Reshaping a nanobody against a bacterial addiction module antitoxin

The starting design is a 126-residue nanobody modelled against a mostly helical face of a bacterial addiction module antitoxin. The effects reported here come from a model that predicts structures, and real binding may differ.

The target, possibly one domain of the full protein: MDKYAIEIIPKAEKEFLTLPDNVRVKIREKILSLEDNPRPFGCKKLKETGYYRLRSGSYRVIYSVDDKLKIAKVLSIAHRKDVYR

The starting nanobody: EVQLVESGGGLVQPGGSLRLSCAASGRTFEIDIMAWYRQAPGKGRELVAGIYVFGRTFYADSVKGRFTISRDNAKNTLYLQMNSLRPEDTAVYYCAAARNAPPDPGDIGPSDMDYWGQGTLVTVSS

Co-folded model of the target and the binder:
């Protein structure tokens, strides 16, 4: 089974690097696991964009999946409250 | 705790190549950034190259185009491929890692690193 490459856009990387330590550890683990399975249990496909959402506590990770290129690209990491802005 | 162990140093002629490895063990899930530093005799440690946990790389100007940093997440191993080596590349090379990295590589110095390896000597000489 081929692994997916993980990519992250500059905005999302900055968001990741500013997370509290305990949240950062959990989100990092979830993002890296996309290498083995880009659609893990608990992910949700977003109808309007076709992107995917993962949850970690009060945080949401939005990412895209390109199955032809085998790339999972992280687009944003935000606290649930900040998503409505 | 994270332990870092370097290998791959040695004597090489100018123009030659070496590949350094750094095996990481312990609580590696905490690490946001890994980097290679080097220290020539009588000088401070200077950044050579770094890689953020999701793959963004950065390099010192003196090594751009000649050195390539990479990481194998499955093996918890950091690599430095050094090509077109020059005498001024002679130094002890250190693997380093940090739990909390600044977003801008320009803000990263040795004091920001939480873990250090023992170093591996690279000598570039005819």
């Amino acid at each position: 089974m081929d692994k997916y490459a993980i990519e992250i856009i500059p905005k999302a990387e900055k968001e990741f690097l500013t997370l509290p330590d305990n949240v950062r550890v959990k989100i990092r683990e979830k993002i890296l696991s996309l290498e083995d399975n880009p659609r893990p249990f608990g992910c949700k496909k977003l109808k309007e964009t076709g992107y995917y959402r993962l949850r970690s506590g009060s945080y949401r990770v939005i990412y895209s999946v390109d199955d032809k290129l085998k790339i999972a690209k992280v687009l944003s990491i935000a606290h649930r409250k900040d998503v409505y802005r | 705790e994270v332990q870092l162990v370097e290998s791959g140093g040695g004597l090489v002629q100018p123009g030659g190549s070496l590949r350094l490895s750094c095996a990481a063990s312990g609580r590696t899930f905490e690490i946001d950034i890994m980097a290679w530093y080097r220290q020539a005799p009588g000088k401070g440690r200077e950044l050579v190259a770094g890689i953020y946990v999701f793959g963004r790389t950065f390099y010192a100007d003196s090594v751009k185009g000649r050195f390539t940093i990479s990481r194998d997440n499955a093996k918890n191993t950091l690599y430095l491929q050094m090509n077109s080596l020059r005498p001024e590349d002679t130094a002890v090379y250190y693997c380093a890692a940090a739990r909390n990295a600044p977003p801008d590589p320009g803000d990263i110095g040795p004091s920001d690193m939480d873990y250090w390896g023992q170093g591996t000597l690279v000598t570039v000489s005819s």

Numbering runs sequentially along each chain, without an antibody scheme, and residues belong to the nanobody unless marked as the target's.

All three binding loops, or CDRs, take part. In CDR1, Phe29 rests on target Val25 and makes a backbone hydrogen bond to target Arg28, while Asp32 forms a salt bridge with target Arg24. In CDR2, Val53 and Phe54 meet a largely hydrophobic patch around target Phe16, Tyr52 lies against target Leu17, and Arg56 pairs with target Glu13. In CDR3, Arg99 and Asn100 hydrogen-bond to target Arg24, and Pro103 leans on target Leu17. Each variant is built from and compared with the working design, the best so far, which is initially this nanobody.

The first variant has tyrosine in place of Arg99, whose backbone bonds to target Arg24, and isoleucine in place of Pro102, which grazes target Leu17. It ranks lower. The model cannot place it reliably, and either replacement may have disturbed the shape of CDR3.

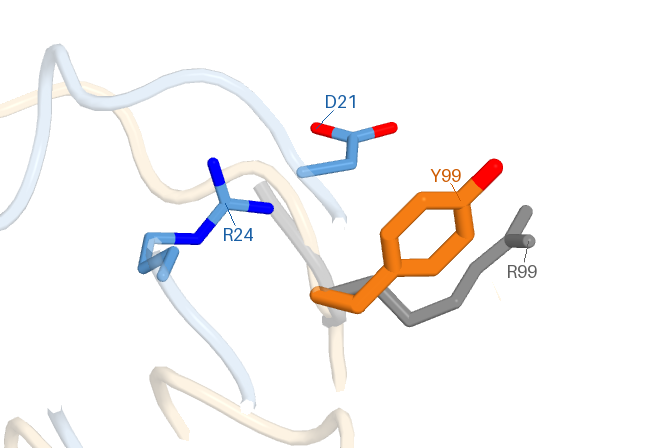
Tyrosine (orange) in place of Arg99 (gray), with target Asp21 and Arg24 (blue). In every panel, a dashed line is a polar contact in that particular model; only those that persist from model to model count as bonds in the text.

Next comes leucine in place of Ala101, a CDR3 residue that just reaches target Leu17. Predicted binding is weaker. No dependable pose emerges, but a nearby hydrophobic residue does not guarantee room for a larger side chain.

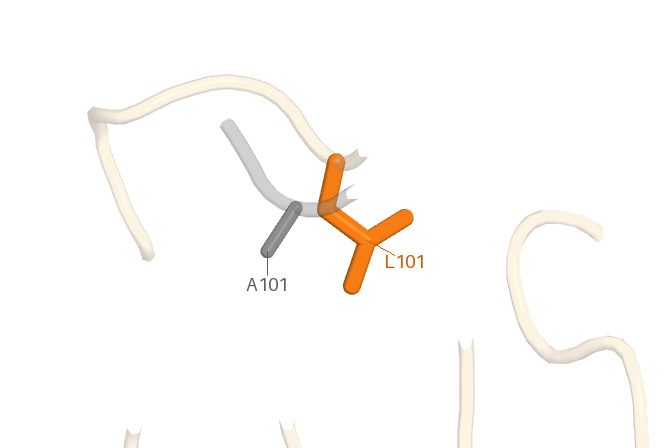
Leucine in place of the nanobody's Ala101.

Leucine in place of Asp32 changes a residue that contacts target Leu17 and pairs with target Arg24. The ranking is about the same. Leucine lies against target Phe16, Leu17 and Arg24, but the salt bridge goes, as do the hydrogen bonds from Phe29 and Asn100. Hydrophobic gains plausibly offset polar losses, and the working design keeps Asp32.

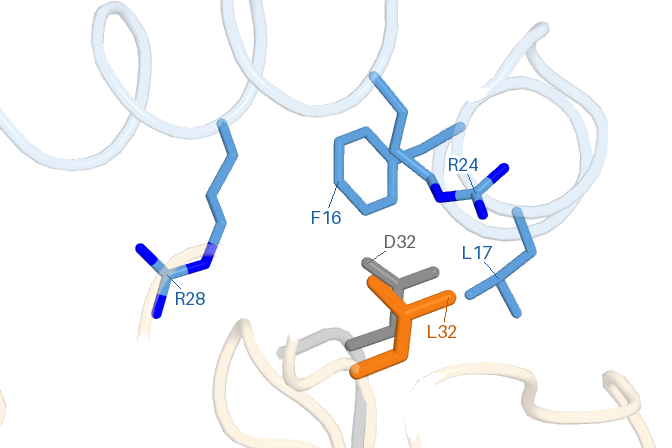
Leucine in place of Asp32, with target Phe16, Leu17, Arg24 and Arg28.

Alanine in place of Phe54 alters the residue nestled among target Ile8, Phe16, Arg28, Ile31 and Leu32. This variant ranks far lower. Its position is uncertain, and a methyl group probably cannot fill the space the ring occupied.

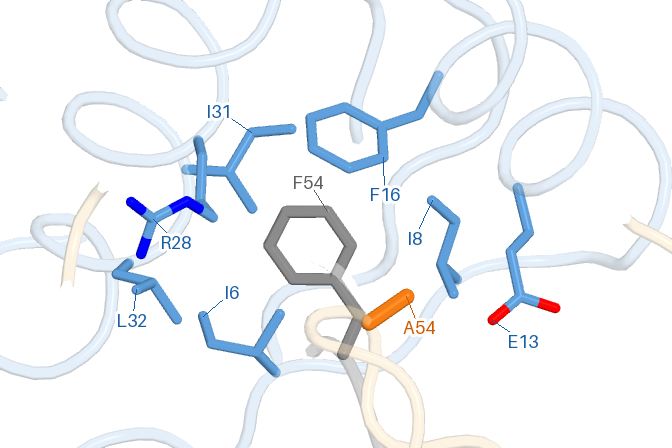
Alanine in place of Phe54, overlaid on the working design's pose, with target residues including Ile8, Phe16 and Leu32.

Next door, aspartate goes in place of Val53, which touches target Phe16 and Arg28. The predicted effect is strongly negative, and no reliable pose results. Burying a charge beside an aromatic ring likely costs more than pairing with the arginine could repay.

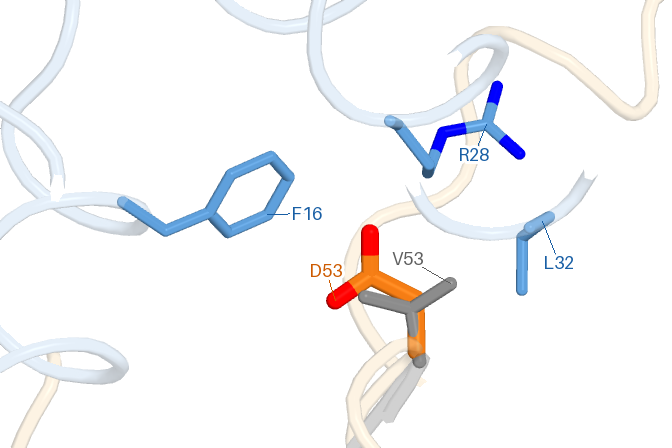
Aspartate in place of Val53, overlaid on the working design's pose, with target Phe16, Arg28 and Leu32.

Another variant combines leucine in place of Asp32, the partner of target Arg24, with leucine in place of Phe54 on the hydrophobic patch. It underperforms in silico, with unresolved contacts. Since the first replacement was neutral alone, the loss points to position 54, where being hydrophobic seems insufficient without the ring's size and shape.

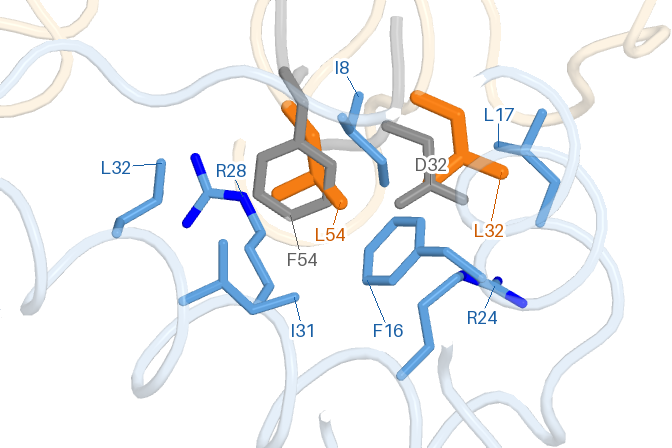
Leucines in place of Phe54 and Asp32, with target residues including Phe16, Leu17 and Arg24.

Methionine in place of Ala101 revisits the light contact with target Leu17. The variant ranks lower and cannot be placed with confidence. Even a flexible, unbranched side chain may be too large here.

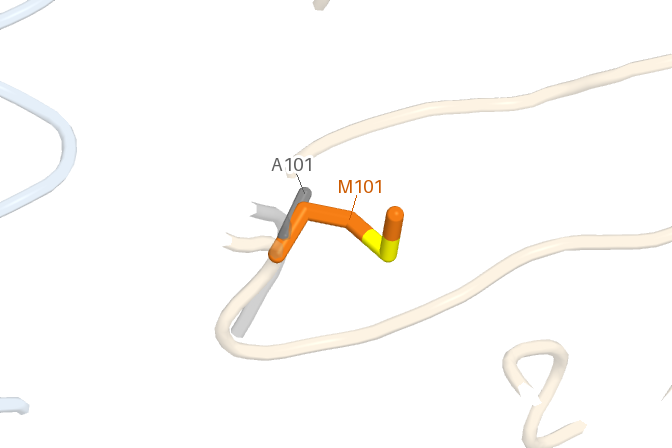
Methionine in place of the nanobody's Ala101.

Glutamine in place of Phe54 brings an amide to the patch around target Phe16 and Ile31. Predicted binding is much weaker. There is no trustworthy pose to inspect, but an amide would likely shed water here without finding good hydrogen-bond partners.

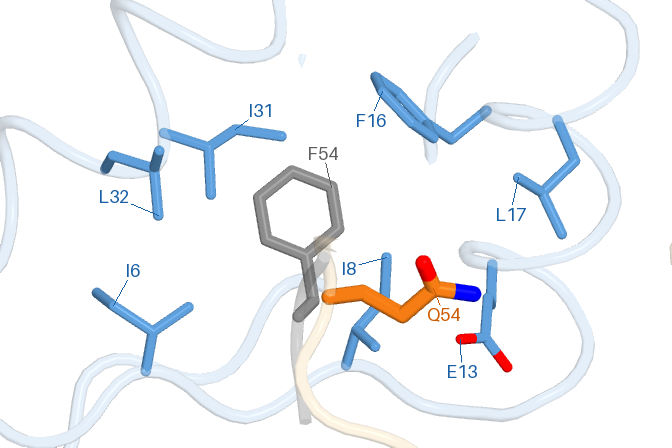
Glutamine in place of Phe54, overlaid on the working design's pose, with target residues including Ile8, Phe16 and Ile31.

In CDR1, tyrosines go in place of both Ile31, which brushes target Arg28, and Asp32, which contacts target Leu17 and Arg24. The pair ranks far lower, and its binding mode is unclear. Two adjacent rings may crowd the interface while removing the salt bridge, though their effects cannot be separated.

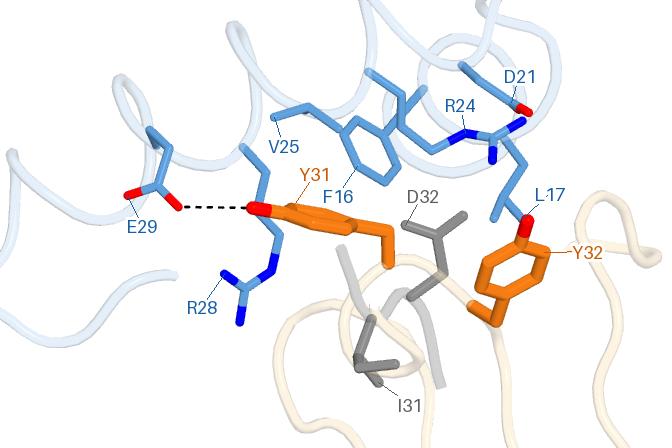
Tyrosines in place of the nanobody's Ile31 and Asp32, with target residues including Leu17, Arg24 and Arg28.

Tyrosine in place of Glu30 changes a residue in marginal contact with target Val25 and Arg28. The predicted effect is roughly neutral. The ring settles against target Val25, perhaps too peripherally to matter, and the replacement is not carried forward.

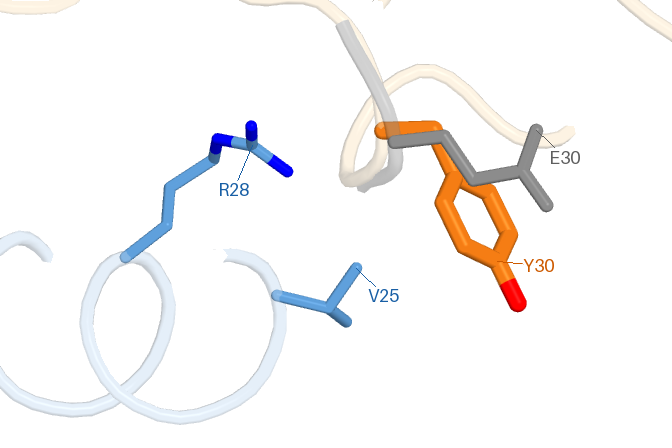
Tyrosine in place of Glu30, with target Val25 and Arg28.

Glutamate in place of Phe29, which contacts target Val25 and Arg28, comes together with leucine in place of Ala101, near target Leu17. This variant underperforms in silico and has no clear pose. The leucine was already unfavorable alone, so little can be inferred about the glutamate.

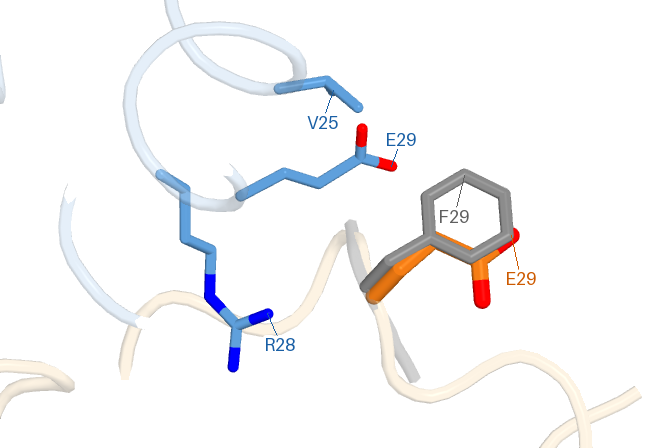
Glutamate in place of the nanobody's Phe29, with target Val25, Arg28 and Glu29.

Isoleucine in place of Ala101 sets a branched side chain at the fringe of target Leu17. The predicted effect is negative, and the contacts are uncertain. Leucine, methionine and isoleucine all trail alanine, suggesting that the loop needs a small residue here.

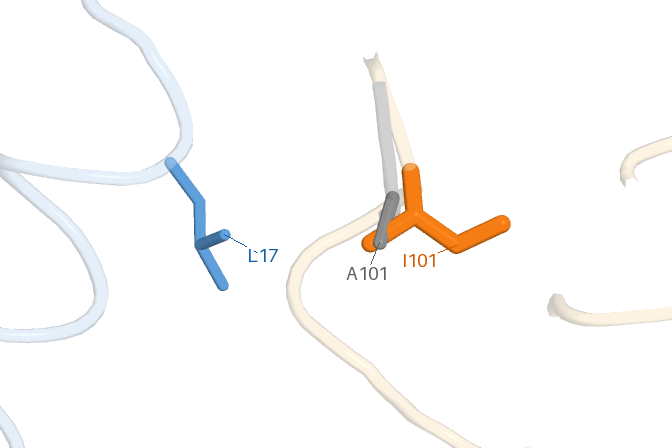
Isoleucine in place of Ala101, with target Leu17.

Leucine in place of Thr28 and arginine in place of Ile31 change two nanobody residues that skim target Arg28. Predicted binding is essentially unchanged. The leucine finds no steady partner, and the new arginine remains marginal. Elsewhere, Asn100 gains a hydrogen bond to target Asp21 and closer contact with target Arg24, while Phe29 leaves target Val25. These shifts may cancel, and neither replacement is kept.

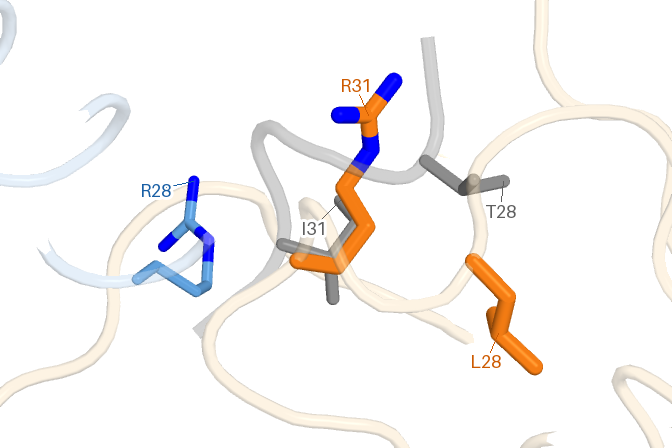
Arginine in place of the nanobody's Ile31 and leucine in place of its Thr28, with target Arg28.

Lysines then go in place of Thr28, at the edge of target Arg28, and Tyr52, which rests on target Leu17. The variant ranks far lower, with no reliable placement. Losing the aromatic cover on that leucine is a plausible cause, but the lysine at position 28 could also contribute.

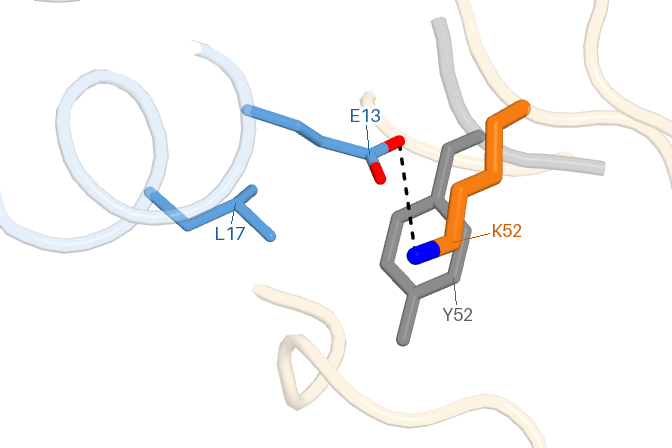
Lysine in place of Tyr52, with target Glu13 and Leu17.

Tyrosine in place of Asn100 changes a residue that hydrogen-bonds to target Arg24. This variant ranks higher. The ring lies against target Asp21 and Arg24, while in CDR1 Phe29 gains contact with target Glu29 and Glu30 gains a backbone hydrogen bond to target Arg28. A broad aromatic face likely covers this stretch of helix better than a small amide. The working design now carries Tyr100.

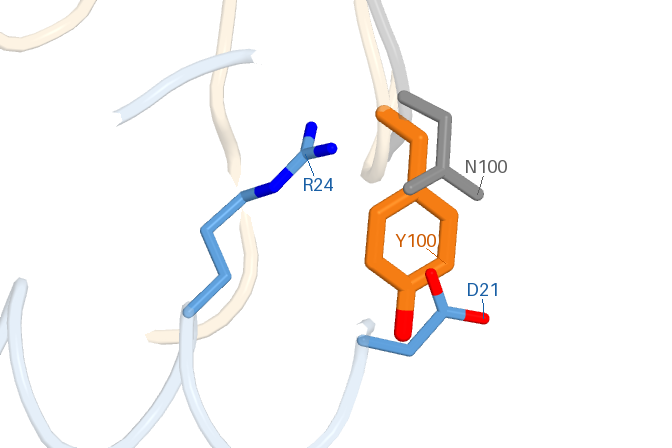
Tyrosine in place of Asn100, with target Asp21 and Arg24.

On that background, tyrosine in place of Phe54 adds a hydroxyl to the ring that meets target Ile8, Phe16 and Ile31. Predicted binding is far weaker, and the pose becomes uncertain. The site seems too snug or too nonpolar for the extra group, so an aromatic ring alone is not enough.

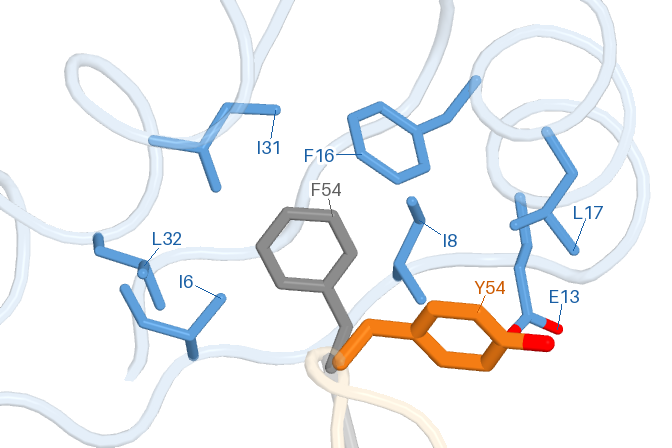
Tyrosine in place of Phe54, overlaid on the working design's pose, with target residues including Ile6, Ile8 and Phe16.

Threonine in place of Tyr100 shortens the side chain lying over target Asp21 and Arg24. It underperforms in silico. Threonine hardly reaches either residue, and Phe29 loses target Glu29, although Asp32 gains contact with target Leu17. This supports the idea that tyrosine's reach matters, and Tyr100 stays.

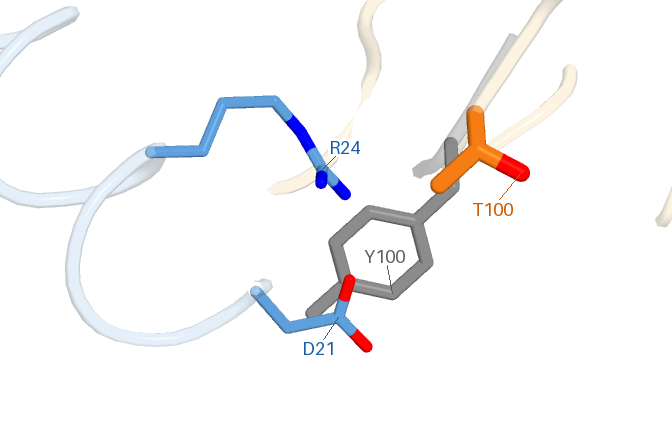
Threonine in place of Tyr100, with target Asp21 and Arg24.

Serine in place of Val53, now touching target Phe16, Arg28 and Leu32, is paired with leucine in place of Pro103, which leans on target Leu17. The predicted effect is strongly negative, leaving no dependable pose. A polar residue at position 53 may again be costly, or CDR3 may need proline's rigidity.

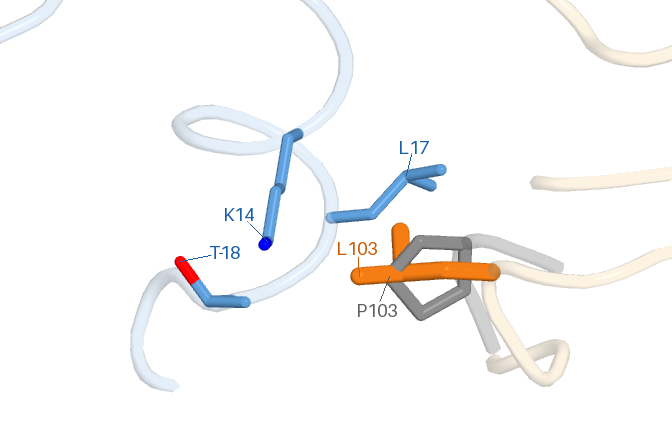
Leucine in place of Pro103, overlaid on the working design's pose, with target Lys14, Leu17 and Thr18.

Lysine in place of Phe29, which touches target Glu29 and bonds through its backbone to target Arg28, is paired with tryptophan in place of the nanobody's Ile31, which grazes that arginine. The variant ranks far higher. Lys29 lies against target Leu32, while Trp31 still only brushes target Arg28. Asp32 gains contact with target Leu17, and Arg99 gains a backbone hydrogen bond to target Arg28. The loops may be seated better, but the contacts do not readily explain so large a gain, and neither replacement can be credited alone. Both are kept.

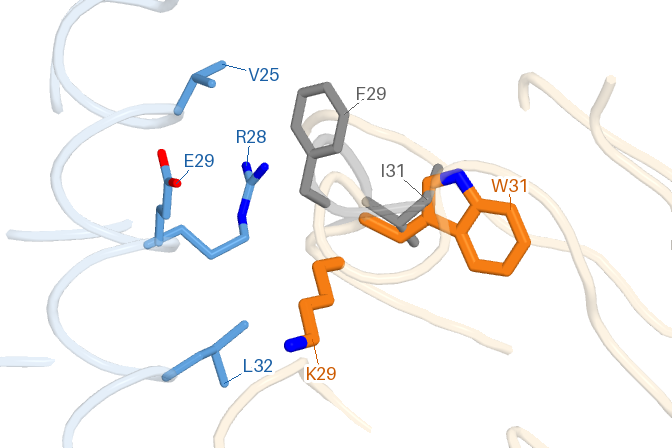
Lysine in place of the nanobody's Phe29 and tryptophan in place of its Ile31, with target Val25, Arg28, Glu29 and Leu32.

The best design overall therefore carries Lys29, Trp31 and Tyr100. It ranks far higher than the start, and its predicted interface is moderately confident.

Its sequence: EVQLVESGGGLVQPGGSLRLSCAASGRTKEWDIMAWYRQAPGKGRELVAGIYVFGRTFYADSVKGRFTISRDNAKNTLYLQMNSLRPEDTAVYYCAAARYAPPDPGDIGPSDMDYWGQGTLVTVSS

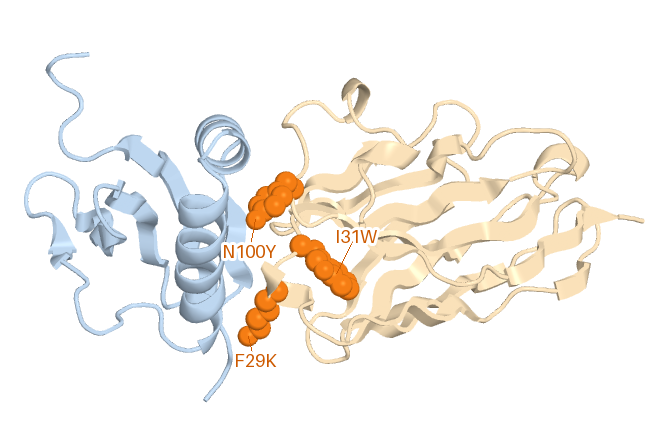
The final complex, with the target pale blue, the nanobody pale orange and the side chains that differ from the start as orange spheres.

Against this target, the predictions favor a hydrophobic anchor in CDR2: phenylalanine at position 54, fitted among target Ile6, Ile8, Phe16, Arg28, Ile31 and Leu32, with nonpolar valine at 53. They favor tyrosine at 100 over target Asp21 and Arg24, a small residue at 101, and Lys29 with Trp31 as a pair.

Around these, the best design keeps Tyr52 and Pro103 on target Leu17, and salt bridges from Arg56 to target Glu13 and from Asp32 to target Arg24 and Arg28, although leucine was tolerated at position 32 in the starting design. The backbones of Glu30 and Arg99 also hold target Arg28. The predictions argue against shrinking Phe54 or adding polarity to it, placing an acid at 53, putting a short polar residue at 100, and swapping Ala101 for a bulky hydrophobic side chain.